Mutating a nanobody against the cyclin-dependent kinases regulatory subunit

The target is the cyclin-dependent kinases regulatory subunit from Sarcopterygii: MAHKQIYYSDKYCDENYEYRHVMLPRELSKQVPKTHLMTEEEWRRLGVQQSLGWVHYMIHEPEPHILLFRRPLPKGQQK

The binder is a nanobody (VHH), which starts as: ELQLVESGGGLVQAGGSLTVSCAASGFTVNSRAMGWSRQAPGKERELVAAINLGGPTKYADTVKGRFTISRDNAKNTLYLQMNSLKPEDTAMYYCAATGKLGVGWRLSEYKYWGQGTQVTVSG

Co-folded model of the target and the binder:
């Protein structure tokens, strides 16, 4: 399967959110919507495998095949 | 070739402000995590501010509330606005970028470095 190397960054945090970015193979970049943020079903169809709660929160215009995800920090770690 | 060139350092009075800039070439400033580190003579290099691809920022506790990292994608330039400067902020300031999968929150992730710009804060 020539397009299965999806690379996952380590997770990182600010005061309110946990973040991750995910780099798709370039051949999949054509399937990334340019006009809307992907739902969980959409990015799972691209082959992204990660736990529940991640939200595609921003389109990364310079390199759209890099997907930007975040989710709220667990209660007790915020602030 | 990835290159980072800092500018804007100088001598400033305590309590004053200064902006340092970092011109990037070979990549766009929002395509990698980027940051500012500093090193004073006899001290270890310290990551003082970072900005990730999507805009999240992180600051060292020693500068939080006084320093602001930003970038201008049209000019391909990273900035550090430094306010309320103190003598202990005196250091060589380095612009840095991670690899493409880097997060930028840890100094060890930074692969590409500028030559630095000196900031000196007199009391």
């Amino acid at each position: 399967m020539a397009h299965k190397q999806i690379y996952y960054s380590d997770k990182y945090c600010d005061e309110n959110y946990e973040y991750r970015h995910v780099m798709l193979p370039r051949e999949l970049s054509k399937q990334v919507p340019k006009t809307h943020l992907m739902t969980e079903e959409e990015w799972r169809r691209l082959g992204v495998q990660q736990s529940l709660g991640w939200v595609h929160y921003m389109i990364h215009e310079p390199e759209p095949h890099i997907l930007l995800f975040r989710r709220p920090l667990p209660k007790g770690q915020q602030k | 070739e990835l290159q980072l060139v800092e500018s804007g350092g100088g001598l400033v009075q305590a309590g004053g402000s200064l902006t340092v800039s970092c011109a990037a070439s070979g990549f766009t400033v929002n395509s990698r995590a980027m940051g500012w580190s500093r090193q004073a003579p006899g001290k270890e290099r310290e990551l003082v501010a970072a900005i990730n691809l999507g805009g999240p920022t992180k600051y060292a506790d020693t500068v939080k509330g006084r320093f602001t990292i930003s970038r201008d994608n049209a000019k391909n330039t990273l900035y550090l606005q430094m306010n309320s400067l103190k003598p202990e902020d005196t250091a060589m300031y380095y612009c840095a970028a991670t690899g493409k999968l880097g997060v930028g929150w840890r100094l060890s992730e930074y692969k590409y470095w500028g030559q630095g710009t000196q900031v000196t804060v007199s009391g």

The site on the target spans strands bearing Tyr19, His21, Met23, Ile66 and Leu68, together with loop residues that include Tyr7 to Asp10, Tyr12 to Asp14, Tyr57, Met58, His60 and Glu63. Numbering runs sequentially along each chain and follows no antibody scheme. All structures and effects on binding are computed, not measured. Each mutant is built from, and compared with, the best design so far, called the reference. The first reference is the starting nanobody, which has no reliable predicted placement on the target.

T57Y, in CDR2, is expected to hurt. The binder has no settled position with either the small threonine or the bulky tyrosine, so contacts cannot explain the result. Binder Thr57 stays.

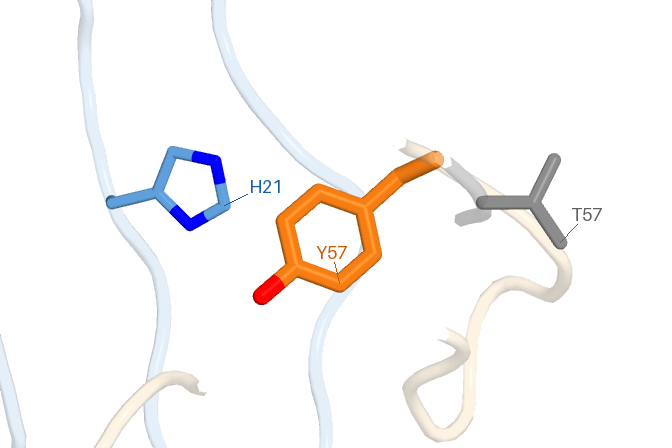
T57Y near target His21, with the old binder laid onto the new pose, the old side chain in gray, the new one in orange and the target's residues in blue. Only one of the repeated predictions is pictured each time, with dashes for its possible hydrogen bonds; the discussion ignores those that don't recur across predictions.

P56L, also in CDR2, is expected to help. The binder now takes up a defined position, with its Leu56 lying against target Tyr12 and Tyr19. A branched hydrocarbon suits the faces of aromatic rings, which may account for the gain. This mutant becomes the reference.

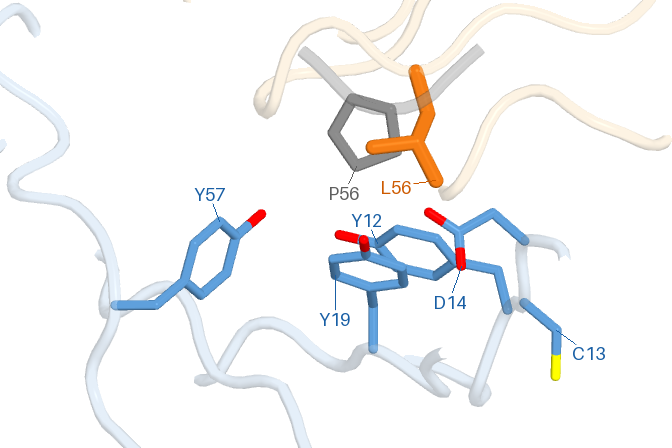
P56L with target Tyr12, Tyr19 and their neighbors.

With L56R, computed binding goes down sharply. The leucine's contacts with the two target tyrosines give way to an uncertain placement. Arginine is long and charged, and probably fits this aromatic patch less well than a compact nonpolar residue does.

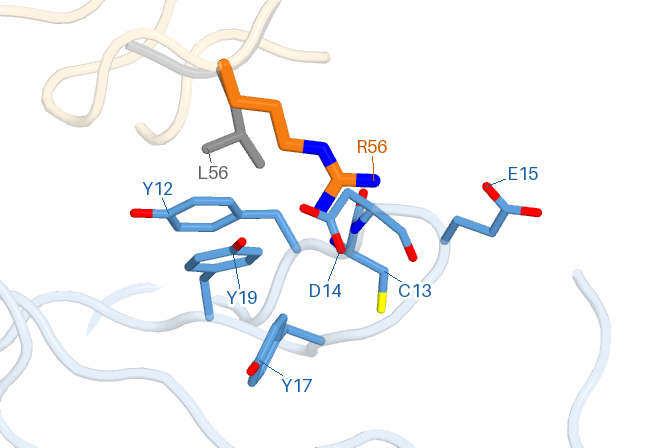
L56R laid onto the reference pose, beside target Tyr12, Asp14, Glu15 and Tyr19.

G54L in CDR2 together with L101Y in CDR3 is predicted to be very harmful. In the reference, binder Gly54 just grazes target Tyr57, Met58 and Leu68, while binder Leu101 rests on target Tyr7 and makes a backbone hydrogen bond to target His21. The mutant cannot be placed reliably. Both mutations add bulk, so crowding is plausible, but neither can be blamed alone.

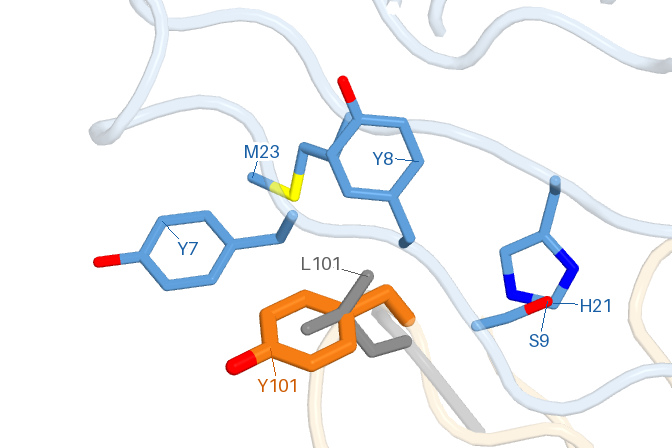
L101Y among target Tyr7, Tyr8, Ser9, His21 and Met23.

The pair N52F and L56P is computed to be favorable. Binder Phe52 meets target Tyr12, as the asparagine did, and the restored Pro56 touches target Tyr19 but not Tyr12. Elsewhere, binder Leu53 loses contact with target His60, and binder Lys100 loses its backbone hydrogen bond to target His21 and its contact with target Met23. This mutant differs from the start only by N52F, so the advance over the start belongs to the phenylalanine, probably through ring-against-ring packing. It becomes the reference, carrying Phe52 and Pro56 forward.

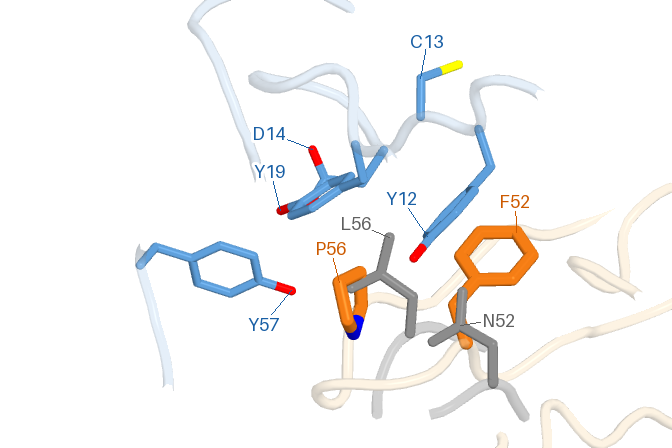
N52F and L56P with target Tyr12, Tyr19 and nearby residues.

Combining F52N with L101F is expected to hurt badly. Binder Asn52 still touches target Tyr12 and now hydrogen bonds to it. Binder Phe101 keeps the leucine's contacts with target Tyr7 and Met23 and adds a backbone hydrogen bond to that tyrosine. Binder Leu53 reaches target Ile66, binder Trp105 engages target Tyr12 and the backbone of Cys13, and binder Glu109 no longer sits near the like charge of target Asp10. These apparent gains do not explain the result. Losing the Phe52 ring may contribute, but the two mutations are not separated here.

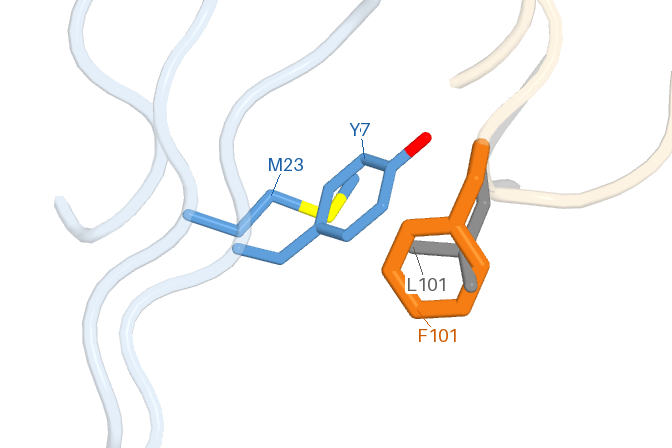
L101F beside target Tyr7 and Met23.

L53S is computed to be strongly unfavorable. Binder Leu53 lies against target His21 and Leu68, whereas the serine mutant has no dependable placement. A short, polar side chain presumably cannot cover the same strand surface.

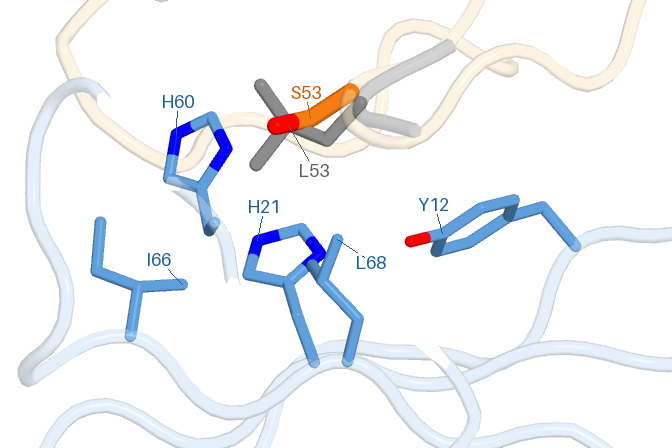
L53S laid onto the reference pose, near target His21, His60, Ile66 and Leu68.

When L53H and G54D are made together, computed binding goes down steeply. The binder's position becomes uncertain, where before its Leu53 met target His21 and Leu68 and its Gly54 brushed target Tyr57, Met58 and Leu68. Burying a polar ring or a carboxylate against this largely nonpolar surface could be costly, and either may be responsible.

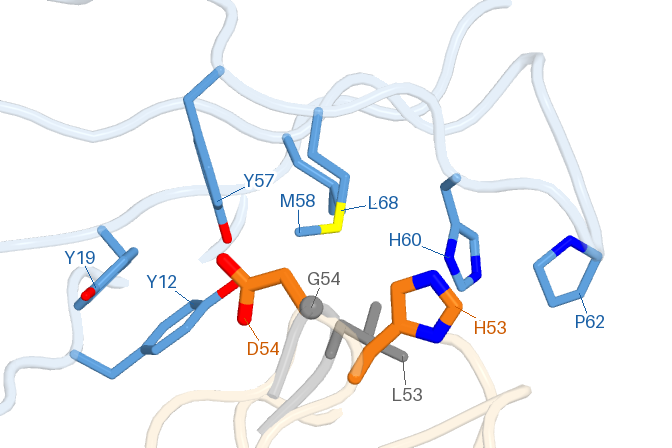
L53H and G54D laid onto the reference pose, near target Tyr57, Met58, His60 and Leu68.

L53W is predicted to be very harmful. Binder Trp53 keeps the contact with target His21 and reaches His60 and Ile66, but loses target Leu68. Taken with the serine result, this suggests that the position needs leucine's size and shape as well as its nonpolar character.

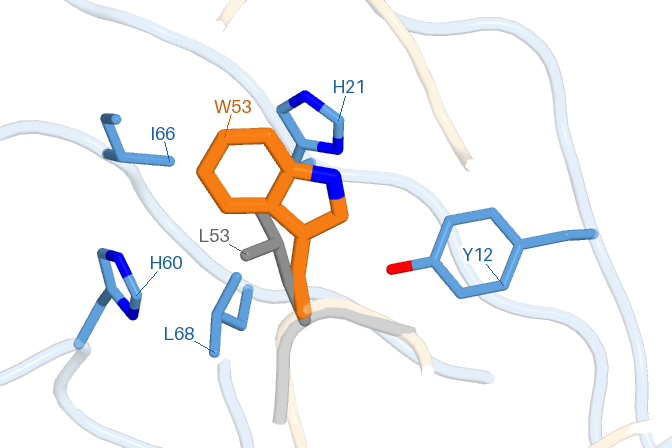
L53W among target His21, His60, Ile66 and Leu68.

In CDR3, K100R with V103Y is computed to be unfavorable. Binder Arg100 preserves the lysine's salt bridge with target Glu63, and binder Tyr103 sits against target Asp10 and Tyr12, as the valine did. The partners are unchanged, so the contacts do not reveal the cause.

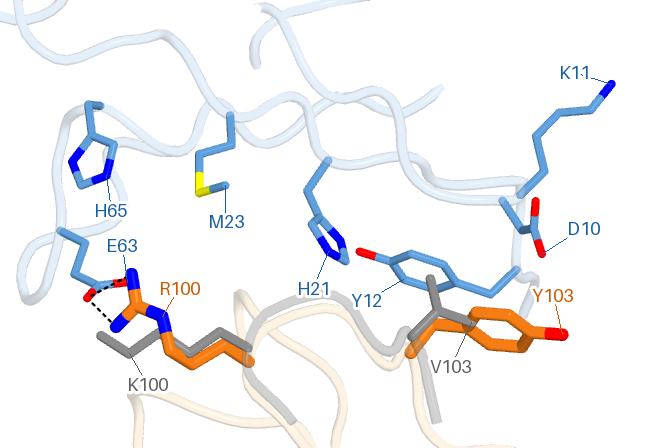
K100R and V103Y with target Asp10, Tyr12, His21 and Glu63.

G54Y is expected to hurt a great deal. Binder Gly54 only skims target Tyr57, Met58 and Leu68, and with tyrosine in its place no clear binding arrangement emerges. Every mutant that puts a side chain here has fared poorly, which suggests that space is tight or that the loop needs glycine's backbone freedom.

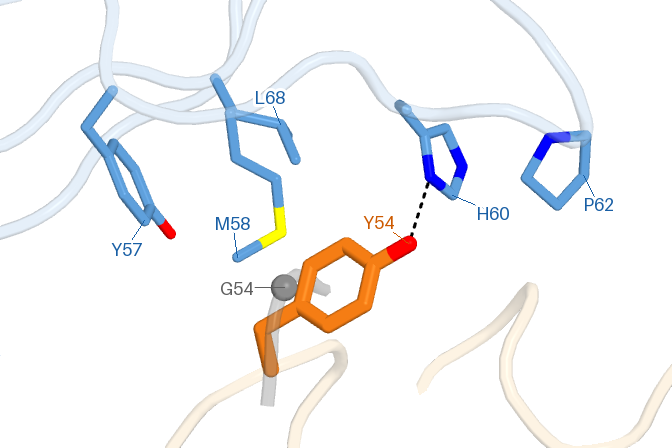
G54Y near target Tyr57, Met58, His60, Pro62 and Leu68.

F52K sends computed binding far down. The binder's Phe52 lay against target Tyr12, while the lysine mutant has no reliable placement. A flexible, charged chain is probably a poor substitute for a flat ring.

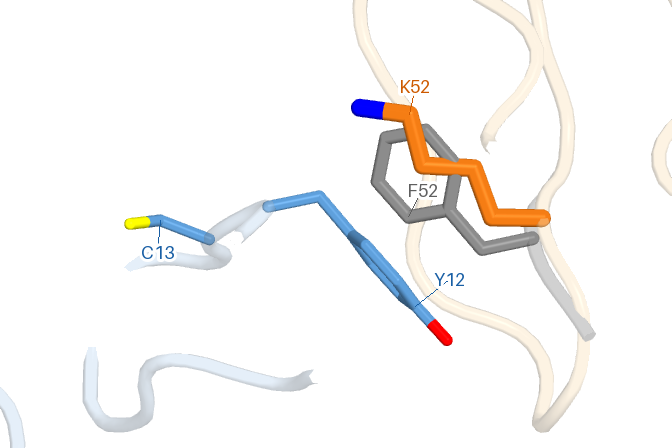
F52K beside target Tyr12 and Cys13.

L101N is predicted to be harmful. Binder Asn101 still touches target Tyr7 and gains a backbone hydrogen bond to it, but loses the leucine's contact with target Met23. The nonpolar contact with methionine seems to be worth more than the new bond, and Leu101 stays.

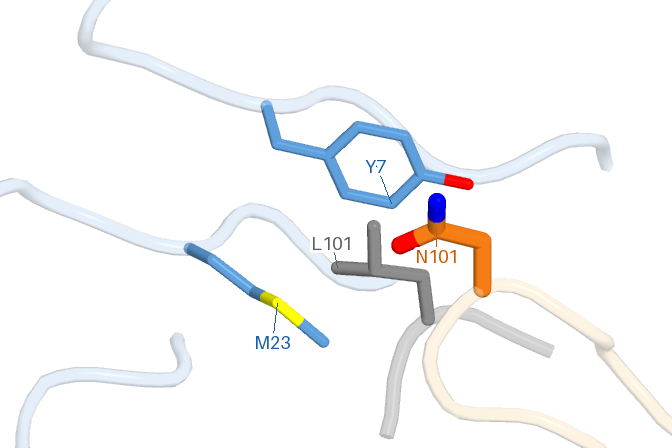
L101N beside target Tyr7 and Met23.

With V103G, computed binding goes up sharply. Binder Val103 pressed against target Asp10 and Tyr12, which the glycine hardly reaches, but its neighbors gain. Binder Lys100 recovers its backbone hydrogen bond to target His21, and binder Leu101 adds a contact with target Ser9 and a backbone-to-backbone hydrogen bond with target Asp10. Removing the branched side chain probably lets CDR3 settle close enough for its main chain to pair with the target. This mutant becomes the reference.

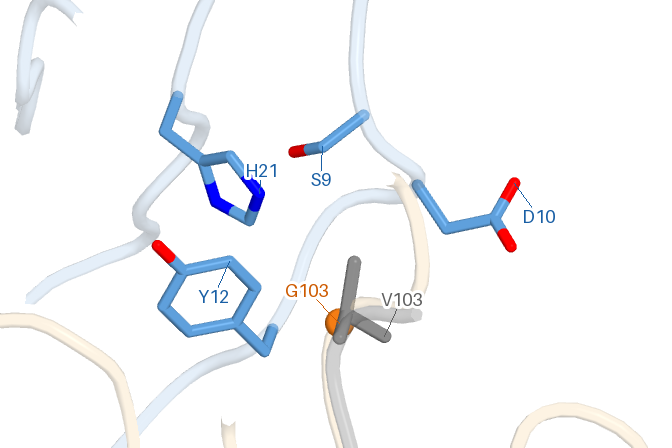
V103G with target Ser9, Asp10, Tyr12 and His21.

K100R on its own is predicted to be harmless, with no clear benefit. Binder Arg100 keeps the salt bridge with target Glu63 and the backbone hydrogen bond to target His21, and adds a contact with target Met23. Either positive residue appears to serve, and the reference keeps lysine. This hints that V103Y caused the loss when it was paired with K100R, although the background now differs.

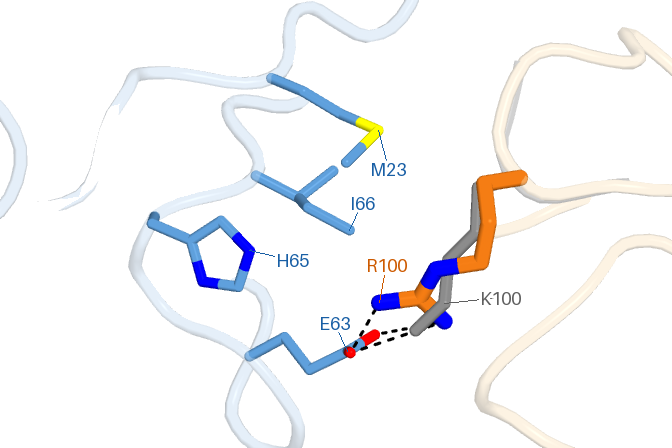
K100R near target Met23, Glu63, His65 and Ile66.

F52M is computed to be strongly unfavorable. Binder Met52 touches target Tyr12 just as the phenylalanine does, so the contact alone does not explain the drop. Since methionine is also nonpolar, the likely difference is the broad, rigid face of the aromatic ring.

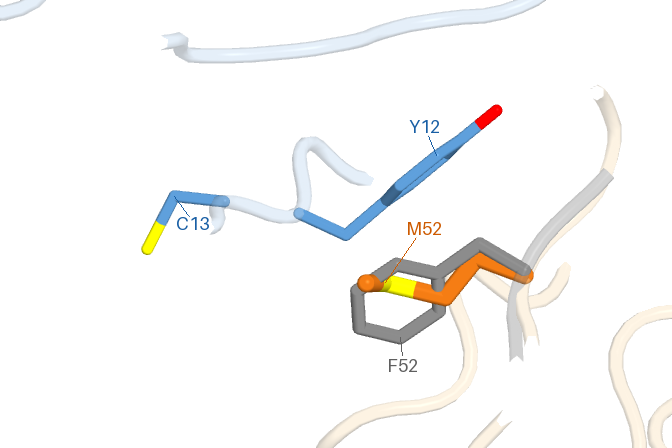
F52M beside target Tyr12 and Cys13.

The best design carries N52F and V103G, has a confidently modelled interface, and is predicted to bind far better than the start: ELQLVESGGGLVQAGGSLTVSCAASGFTVNSRAMGWSRQAPGKERELVAAIFLGGPTKYADTVKGRFTISRDNAKNTLYLQMNSLKPEDTAMYYCAATGKLGGGWRLSEYKYWGQGTQVTVSG

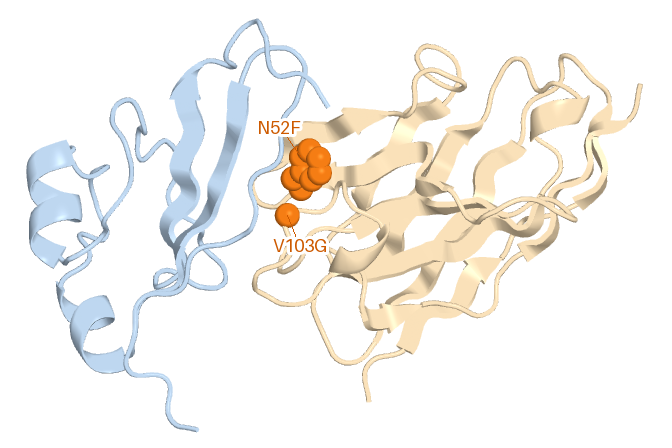
The whole final complex, with the target in pale blue, the binder in pale orange and the changes from the start, N52F and V103G, as orange spheres.

The predictions favor a binder that engages this target through both CDR2 and CDR3. In CDR2, they favor an aromatic ring at position 52 against target Tyr12, a leucine at 53 against target His21, His60 and Leu68, and a glycine at 54. Position 56 suits a compact nonpolar residue, proline or leucine, beside target Tyr19. In CDR3, they favor lysine or arginine at 100 facing target Glu63, a leucine at 101 against target Tyr7, Ser9 and Met23, and a glycine at 103, which appears to let the loop's backbone hydrogen bond to target Asp10 and His21.

The predictions argue against lysine or methionine at binder position 52, a much smaller or larger residue at 53, bulk at 54, arginine at 56, tyrosine at 57, asparagine at 101 and, probably, any sizable side chain at 103. Extra contacts do not by themselves raise computed binding, and on this surface a smaller residue can be preferable when it lets its neighbors fit.